User: How does this nanobody sit on its target, a proteinase inhibitor from a flowering plant?

Target: MSGCPVGKNSWPELVGKDGEGAKTTIERENSNVDAIVLLDGTPVTRDFRCDRVWVWVDSNGHVVRPPTIG

Starting design: EVQLAESGGGLVEPGGSLRLSCAASGRTDRIYQMGWGRQAPGKQRELVATITRRGNTDYVDSVKGRFTISRDNAKNTVYLQMNSLKPEDTAVYYCNALVPTPTGIAKYSWGQGTQVTVSS

Structure prediction before any mutation:
């Protein structure tokens, strides 16, 4: 459970969409986060952050997991 | 393209302190976050500390309370203040930056590394 401010914190509707388009949508819908597009499997820190959304994509650039604040 | 140059490594006694610096140059306006990783002999590289462009920081548990990452935006430089150093902190320390590629998919850029040795 995060201690983040209330607001939209997950974008399951973006699975299958283009990663760059998903980033644009996320940052439009929550101006407090940076959405960062990464190839699925890229190493990242295990921290939790309220100002970040990882956008995991396949080799074709399509979102493979629901983008979520963390 | 981002270039990273580390400095500040050296030999220090247990309990001592060092401050590492990492100067970023090139397309620094696109950096999502910067940080430090380290690689000890015979081990895999691990992420140690990060600082986001919004200023939020995080650390691996083994260094919390001892290491502090900070940034000087005017110089495009991040620092790692390492206090209460232990022999197990001995490693090559690498600066990193998470940057977008032309396709929009972000990747890490890594520096050349600076050796930190903690030994009595």
């Amino acid at each position: 459970m995060s201690g983040c401010p209330v607001g939209k914190n997950s974008w399951p509707e973006l699975v299958g969409k283009d990663g760059e388009g998903a980033k644009t949508t996320i940052e439009r819908e929550n101006s407090n986060v940076d959405a960062i597009v990464l190839l699925d499997g890229t190493p990242v820190t295990r921290d939790f952050r309220c100002d970040r959304v990882w956008v995991w994509v396949d080799s074709n650039g399509h979102v493979v997991r629901p983008p979520t604040i963390g | 393209e981002v270039q990273l140059a580390e400095s500040g490594g050296g030999l220090v006694e247990p309990g001592g302190s060092l401050r590492l610096s990492c100067a970023a140059s090139g397309r620094t306006d696109r950096i999502y976050q910067m940080g430090w990783g380290r690689q000890a002999p015979g081990k895999q590289r691990e992420l140690v500390a990060t600082i986001t462009r919004r200023g939020n920081t995080d650390y691996v548990d083994s260094v919390k309370g001892r290491f502090t990452i900070s940034r000087d935006n005017a110089k495009n430089t991040v620092y790692l203040q390492m206090n209460s150093l232990k022999p197990e902190d001995t490693a090559v320390y690498y600066c990193n930056a998470l940057v977008p590629t032309p396709t929009g998919i972000a990747k890490y850029s890594w520096g050349q590394g600076t050796q930190v040795t903690v030994s009595s």

Model: All structures and binding outcomes here are predictions, untested by experiment. Numbering runs sequentially along each chain, without an antibody scheme.

The binder's CDR2 faces a charged patch: Arg54 pairs with target Asp34, Asn56 hydrogen-bonds to target Arg49 and Asp51, and Asp58 lies near target Asp47. In CDR3, Ala106 bonds backbone to backbone with target Val37, while Leu98 and Ile105 cover a hydrophobic surface including target Ile36, Leu38 and Trp54. CDR1's Tyr32, framework Leu47 and CDR3's Tyr108 add further contact.

The best design so far, initially this one, is the reference on which each candidate is built and against which it is judged.

User: What's the binding outcome of P100R?

Model: A predicted improvement. CDR3's Pro100 has no lasting target contact, whereas arginine reaches target Glu20 and forms a salt bridge, the likely source of the gain. This becomes the reference.

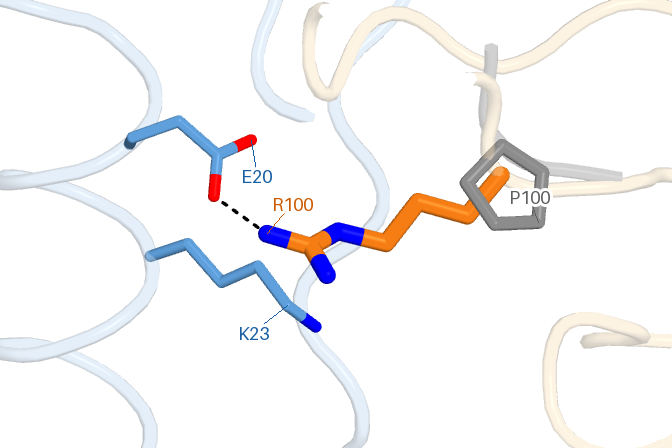
P100R near target Glu20 and Lys23, with the old side chain gray, the new one orange and target residues blue. In every panel, a dashed line is a polar contact in that particular model; the description keeps to bonds found in a majority of the models.

User: Does the candidate with Q33E and I51W retain less affinity than the reference?

Model: No, it is predicted to hold more, and both substitutions stay. CDR1's Gln33 only grazes target Arg52, while glutamate forms a salt bridge with it. CDR2's position 51 makes no consistent contact as either residue. The charge pair is the plausible cause, though it isn't tested alone.

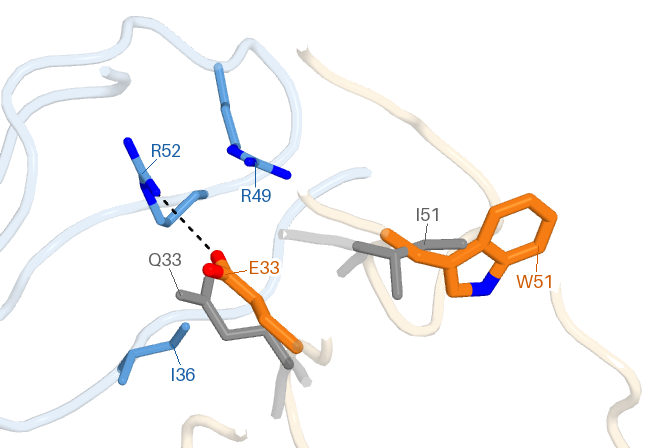
Q33E and I51W with target Ile36, Arg49 and Arg52.

User: Do E33Q and R54K damage the interface?

Model: Yes, binding likely suffers, so the reference stands. The salt bridge to target Arg52 becomes a neutral hydrogen bond. Lys54 keeps its charge but loses arginine's bridge to target Asp34 and its bonds to the backbone of target Ser31 and Val33. Either loss could matter.

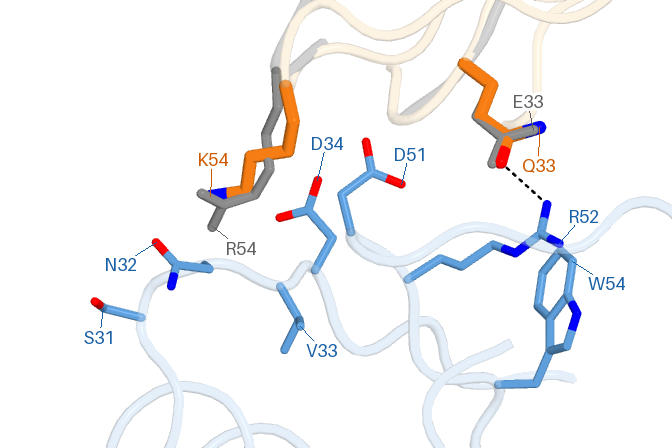
R54K and E33Q with target Ser31, Val33, Asp34 and Arg52.

User: Do A106K and Y108F make the binder stick better?

Model: No, predicted binding is far worse, and both are dropped. In the reference, Ala106 bonds to target Val37's backbone and Tyr108 rests against target Val44. The candidate has no reliable placement, so new contacts can't be read. Lysine may crowd the backbone pairing, but the lost tyrosine hydroxyl could also contribute.

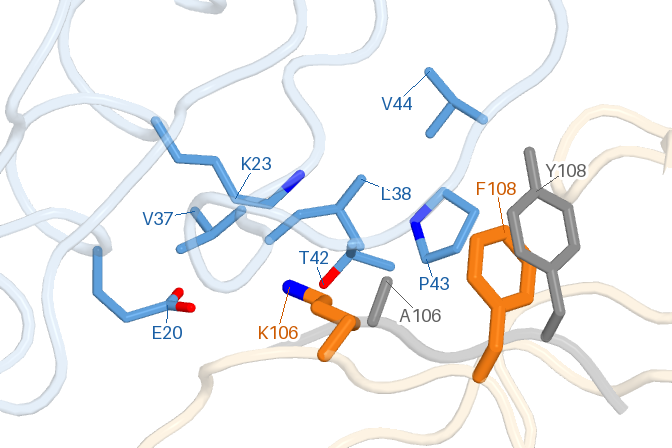
A106K and Y108F with target Val37, Leu38 and Val44.

User: Are T52E and L98M bad news for binding?

Model: Yes, predicted binding falls, and neither stays. CDR2's Thr52 hydrogen-bonds to target Asp51, whereas glutamate puts a like charge beside it. Met98 touches target Leu38 but gives up leucine's hold on target Ile36 and Trp54. Repulsion and poorer fit are both plausible causes.

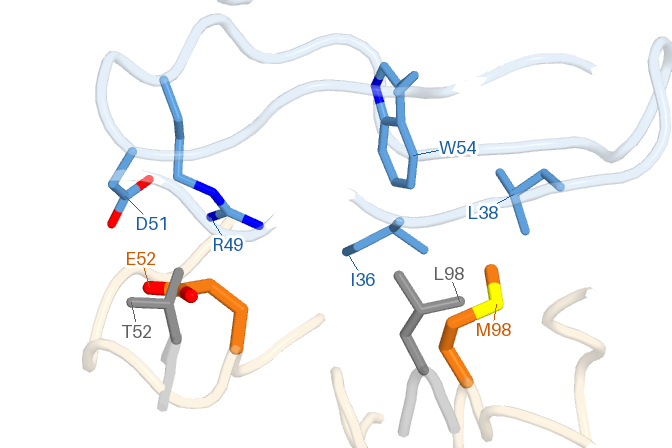
L98M and T52E with target Ile36, Leu38, Asp51 and Trp54.

User: What comes of N56S and D58S?

Model: An expected improvement, making this the reference. Asn56 bonds to target Asp51, while Ser56 also engages target Arg49, through both backbone and side chain. Ser58 replaces a negative charge near target Asp47 with hydrogen bonds to Asp47 and Arg49. Hydroxyls both donate and accept hydrogen bonds, which probably suits this patch of mixed charge.

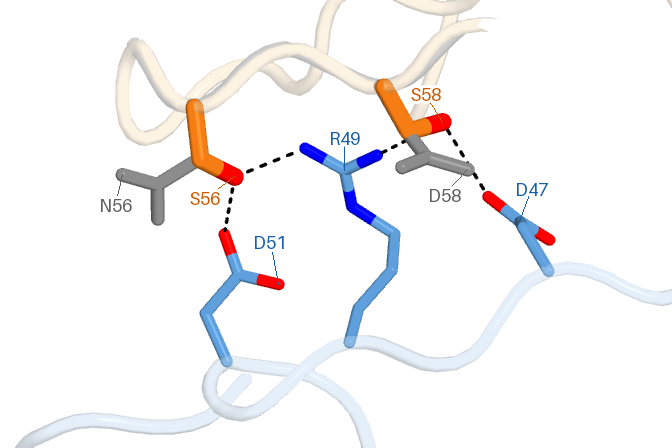
N56S and D58S with target Asp47, Arg49 and Asp51.

User: Does the candidate with S56W and A106I lose affinity?

Model: Yes, it is predicted to retain far less, and is discarded. Ser56's bonds to target Arg49 and Asp51 and Ala106's pairing with target Val37 give way to an uncertain binding arrangement. Bulk at either close contact could be responsible.

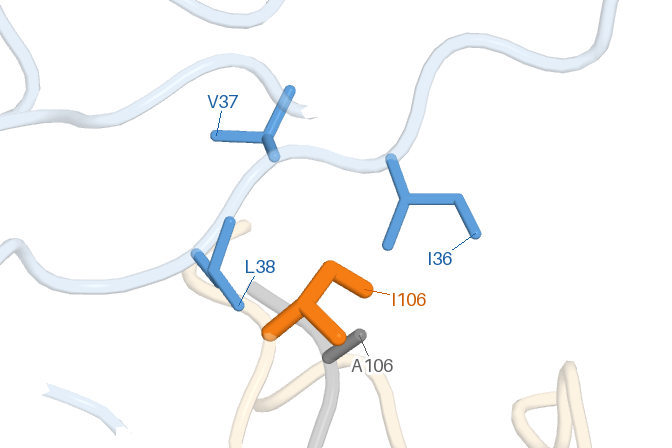
A106I with target Ile36, Val37 and Leu38.

User: Does R54Y harm the interface?

Model: Yes, binding likely suffers, so arginine stays. Tyrosine hydrogen-bonds to target Asp34 and still touches target Asp51, but loses the salt bridge and the backbone bonds to target Ser31 and Val33. This lone substitution suggests the site rewards arginine's combination of charge and hydrogen-bond donors.

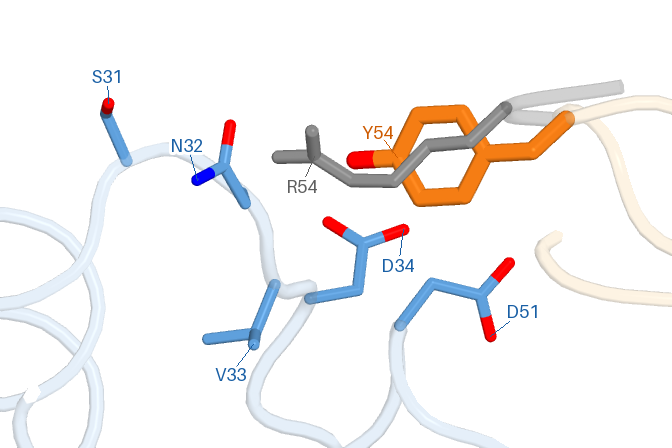
R54Y with target Ser31, Val33, Asp34 and Asp51.

User: Do S56V and S58R strengthen binding?

Model: No, they are predicted to weaken it, and both serines stay. Val56 has no hydroxyl and only brushes target Asp51. Arg58 bonds to target Phe48's backbone and lies against target Arg49, but loses serine's bonds to target Asp47 and Arg49. Binder Glu33 gains a bridge to target Arg49, apparently without compensating.

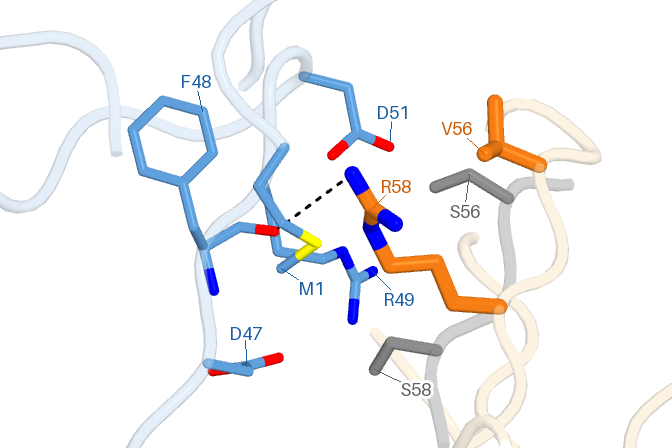
S58R and S56V with target Asp47, Phe48, Arg49 and Asp51.

User: Are S56G and T103N bad news?

Model: No, the prediction is neutral, and the reference is unchanged. Gly56 loses serine's hydrogen bonds, but binder Thr57 gains a backbone bond to target Arg49, perhaps offsetting that. CDR3's position 103 skims target Glu20 either way. Smallness at 56 may therefore matter more than the hydroxyl.

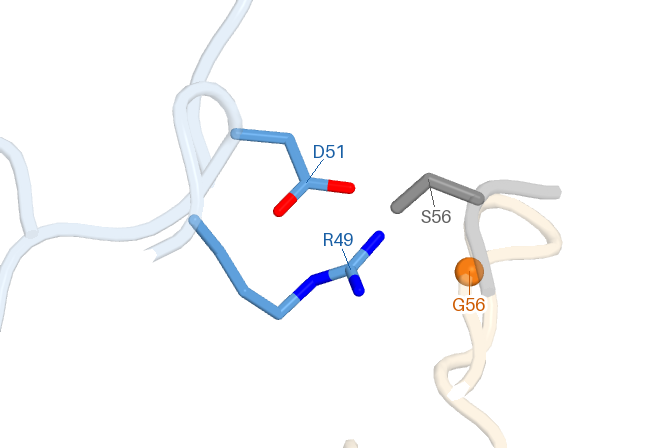
S56G with target Arg49 and Asp51.

User: What's the outcome of S56R and R100F?

Model: A large predicted reduction, so neither is kept. Arg56 hardly reaches target Asp51, losing serine's bonds, and Phe100 loses the salt bridge to target Glu20. Binder Glu33 also switches from target Arg52 to Arg49, suggesting a wider disturbance that can't be pinned on one substitution.

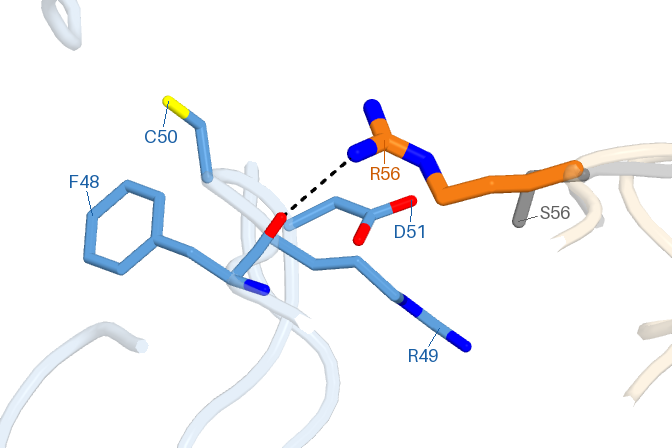
S56R with target Arg49 and Asp51, the old binder laid onto the new pose.

User: Does T101G cost any affinity?

Model: No, predicted affinity is about the same. Neither threonine nor glycine at this CDR3 position keeps contact with the target, which probably explains the indifference. The reference keeps Thr101.

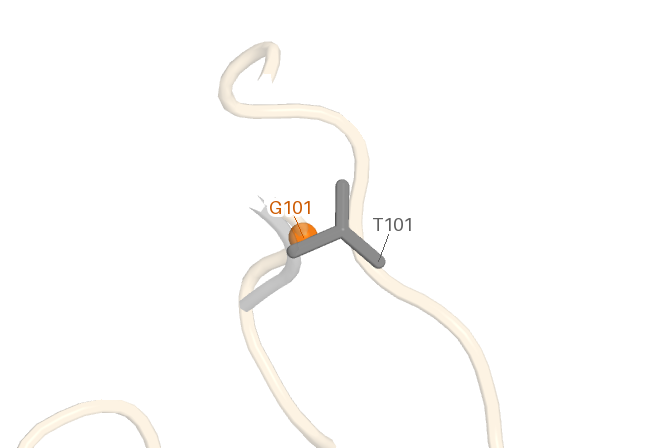
T101G, with no target residue close enough to draw.

User: Do R53S and S56K damage the interface?

Model: Yes, binding likely suffers, and both are dropped. CDR2's Arg53 bridges to target Asp34, despite sitting near the positive target Lys23; serine offers Asp34 just a hydrogen bond. Lys56 makes only glancing contact with target Asp51, and binder Glu33 again leaves target Arg52 for Arg49. An opposite charge near Asp51 seems insufficient without the right fit.

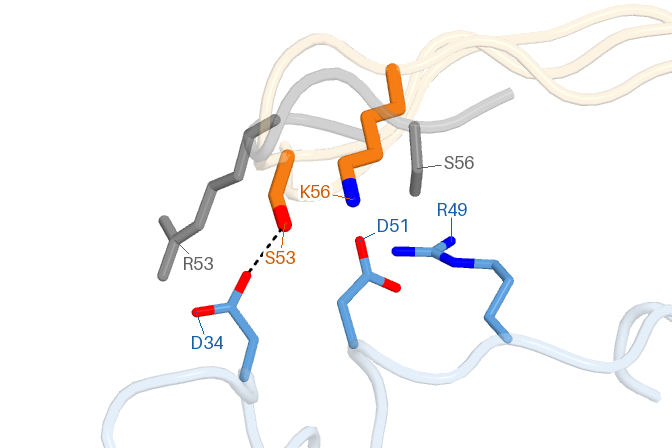
S56K and R53S with target Asp34, Arg49 and Asp51.

User: Do R54K and S56F make it stick better?

Model: No, modelled binding is worse, so the reference holds. Lys54 again lacks arginine's salt bridge to target Asp34 and its bonds to the target backbone. Phe56 lies against target Arg49 and Asp51 without serine's hydrogen bonds. Mere contact seems a poor replacement on this polar surface.

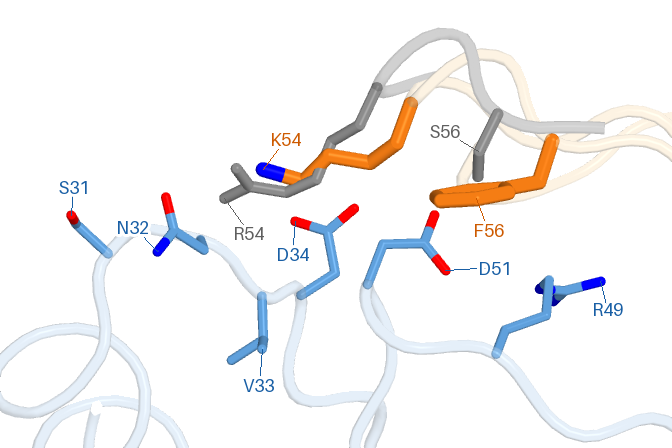
R54K and S56F with target Val33, Asp34, Arg49 and Asp51.

User: Are Y32S and S56T bad news?

Model: Yes, predicted binding drops sharply, and neither stays. Tyr32 hydrogen-bonds to target Lys23 and leans on target Asp34 and Ile36, while the shorter serine holds none of them. Thr56 keeps a hydroxyl yet loses serine's bonds to target Arg49 and Asp51, perhaps because its methyl group interferes. Both changes may contribute.

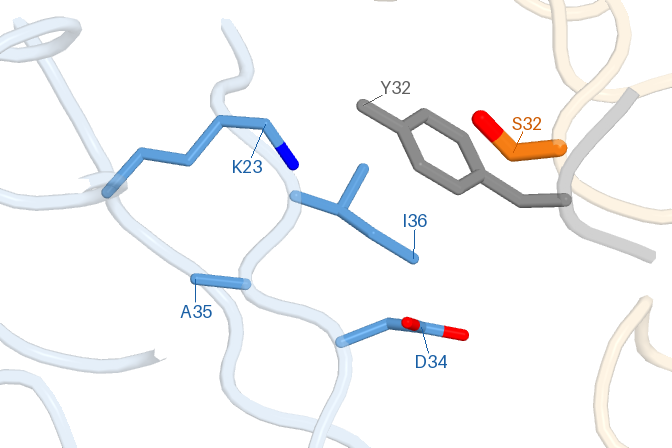
Y32S with target Lys23, Asp34 and Ile36.

User: What's the binding outcome of T52S and K107N?

Model: A predicted improvement, and this becomes the reference. Ser52 keeps threonine's bond to target Asp51 but no longer presses against target Arg49, which gains a bond from binder Thr50. In CDR3, Asn107 grazes target Leu38, where lysine has no stable contact. Removing the methyl group may let Arg49 settle, but neither substitution is isolated.

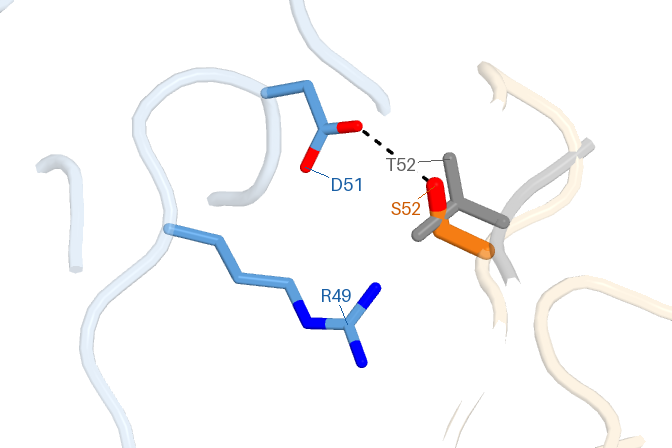
T52S with target Arg49 and Asp51.

User: Does the candidate with L98I and I105V retain less affinity?

Model: Yes, it is predicted to retain less, so both are dropped. Ile98 keeps target Trp54 but loses Ile36. The shorter Val105 keeps target Leu38 and trades Val57 for Val37. Both remain hydrophobic, so shape and reach probably matter here.

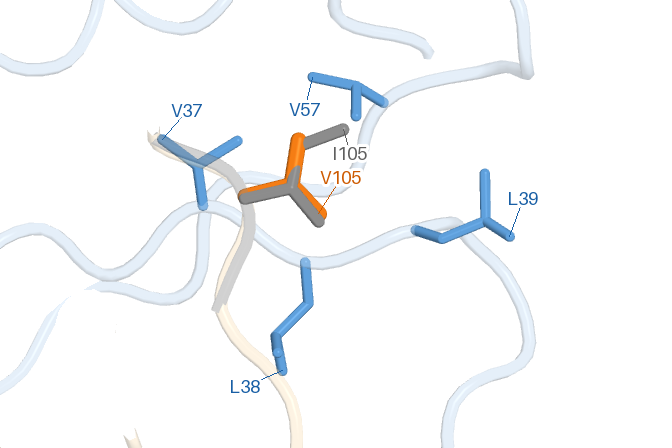
I105V with target Val37, Leu38, Leu39 and Val57.

User: Which design is best overall?

Model: The one carrying Q33E, I51W, T52S, N56S, D58S, P100R and K107N. Its predicted binding is far better than the starting design's, with moderate confidence in the modelled interface.

Final design: EVQLAESGGGLVEPGGSLRLSCAASGRTDRIYEMGWGRQAPGKQRELVATWSRRGSTSYVDSVKGRFTISRDNAKNTVYLQMNSLKPEDTAVYYCNALVRTPTGIANYSWGQGTQVTVSS

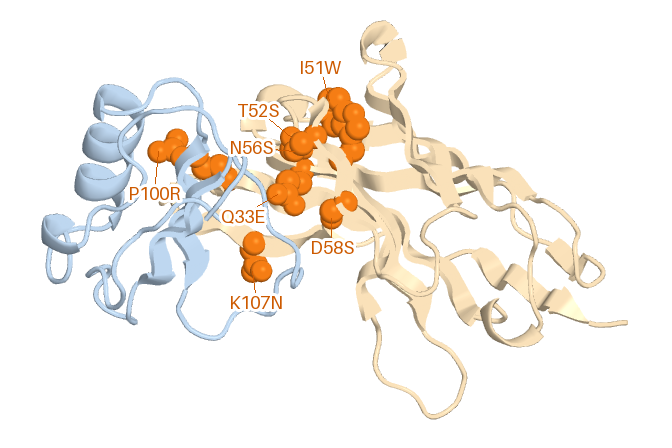
The final complex, target pale blue and binder pale orange, with side chains that differ from the start as orange spheres.

User: What does this target want from a binder?

Model: The predictions favor matched charges: binder Arg100 for target Glu20, Glu33 for target Arg52, and Arg53 and Arg54 for target Asp34, with Arg54 also gripping the neighboring target backbone. Around target Asp47, Arg49 and Asp51, they favor small hydrogen-bonding residues, with serines at binder positions 52, 56 and 58 and glycine tolerated at 56. On the hydrophobic side, they favor binder Tyr32 and Leu98 against target Ile36, Ile105 against target Leu38 and Val57, Tyr108 against target Val44, and a small Ala106 pairing with target Val37's backbone.

They disfavor acids beside target Asp47 or Asp51, bulky or branched side chains at binder position 56, larger ones at 106, and replacing Arg54. The evidence is most direct for Arg54 and Arg100, since the other preferences rest on substitutions made in pairs.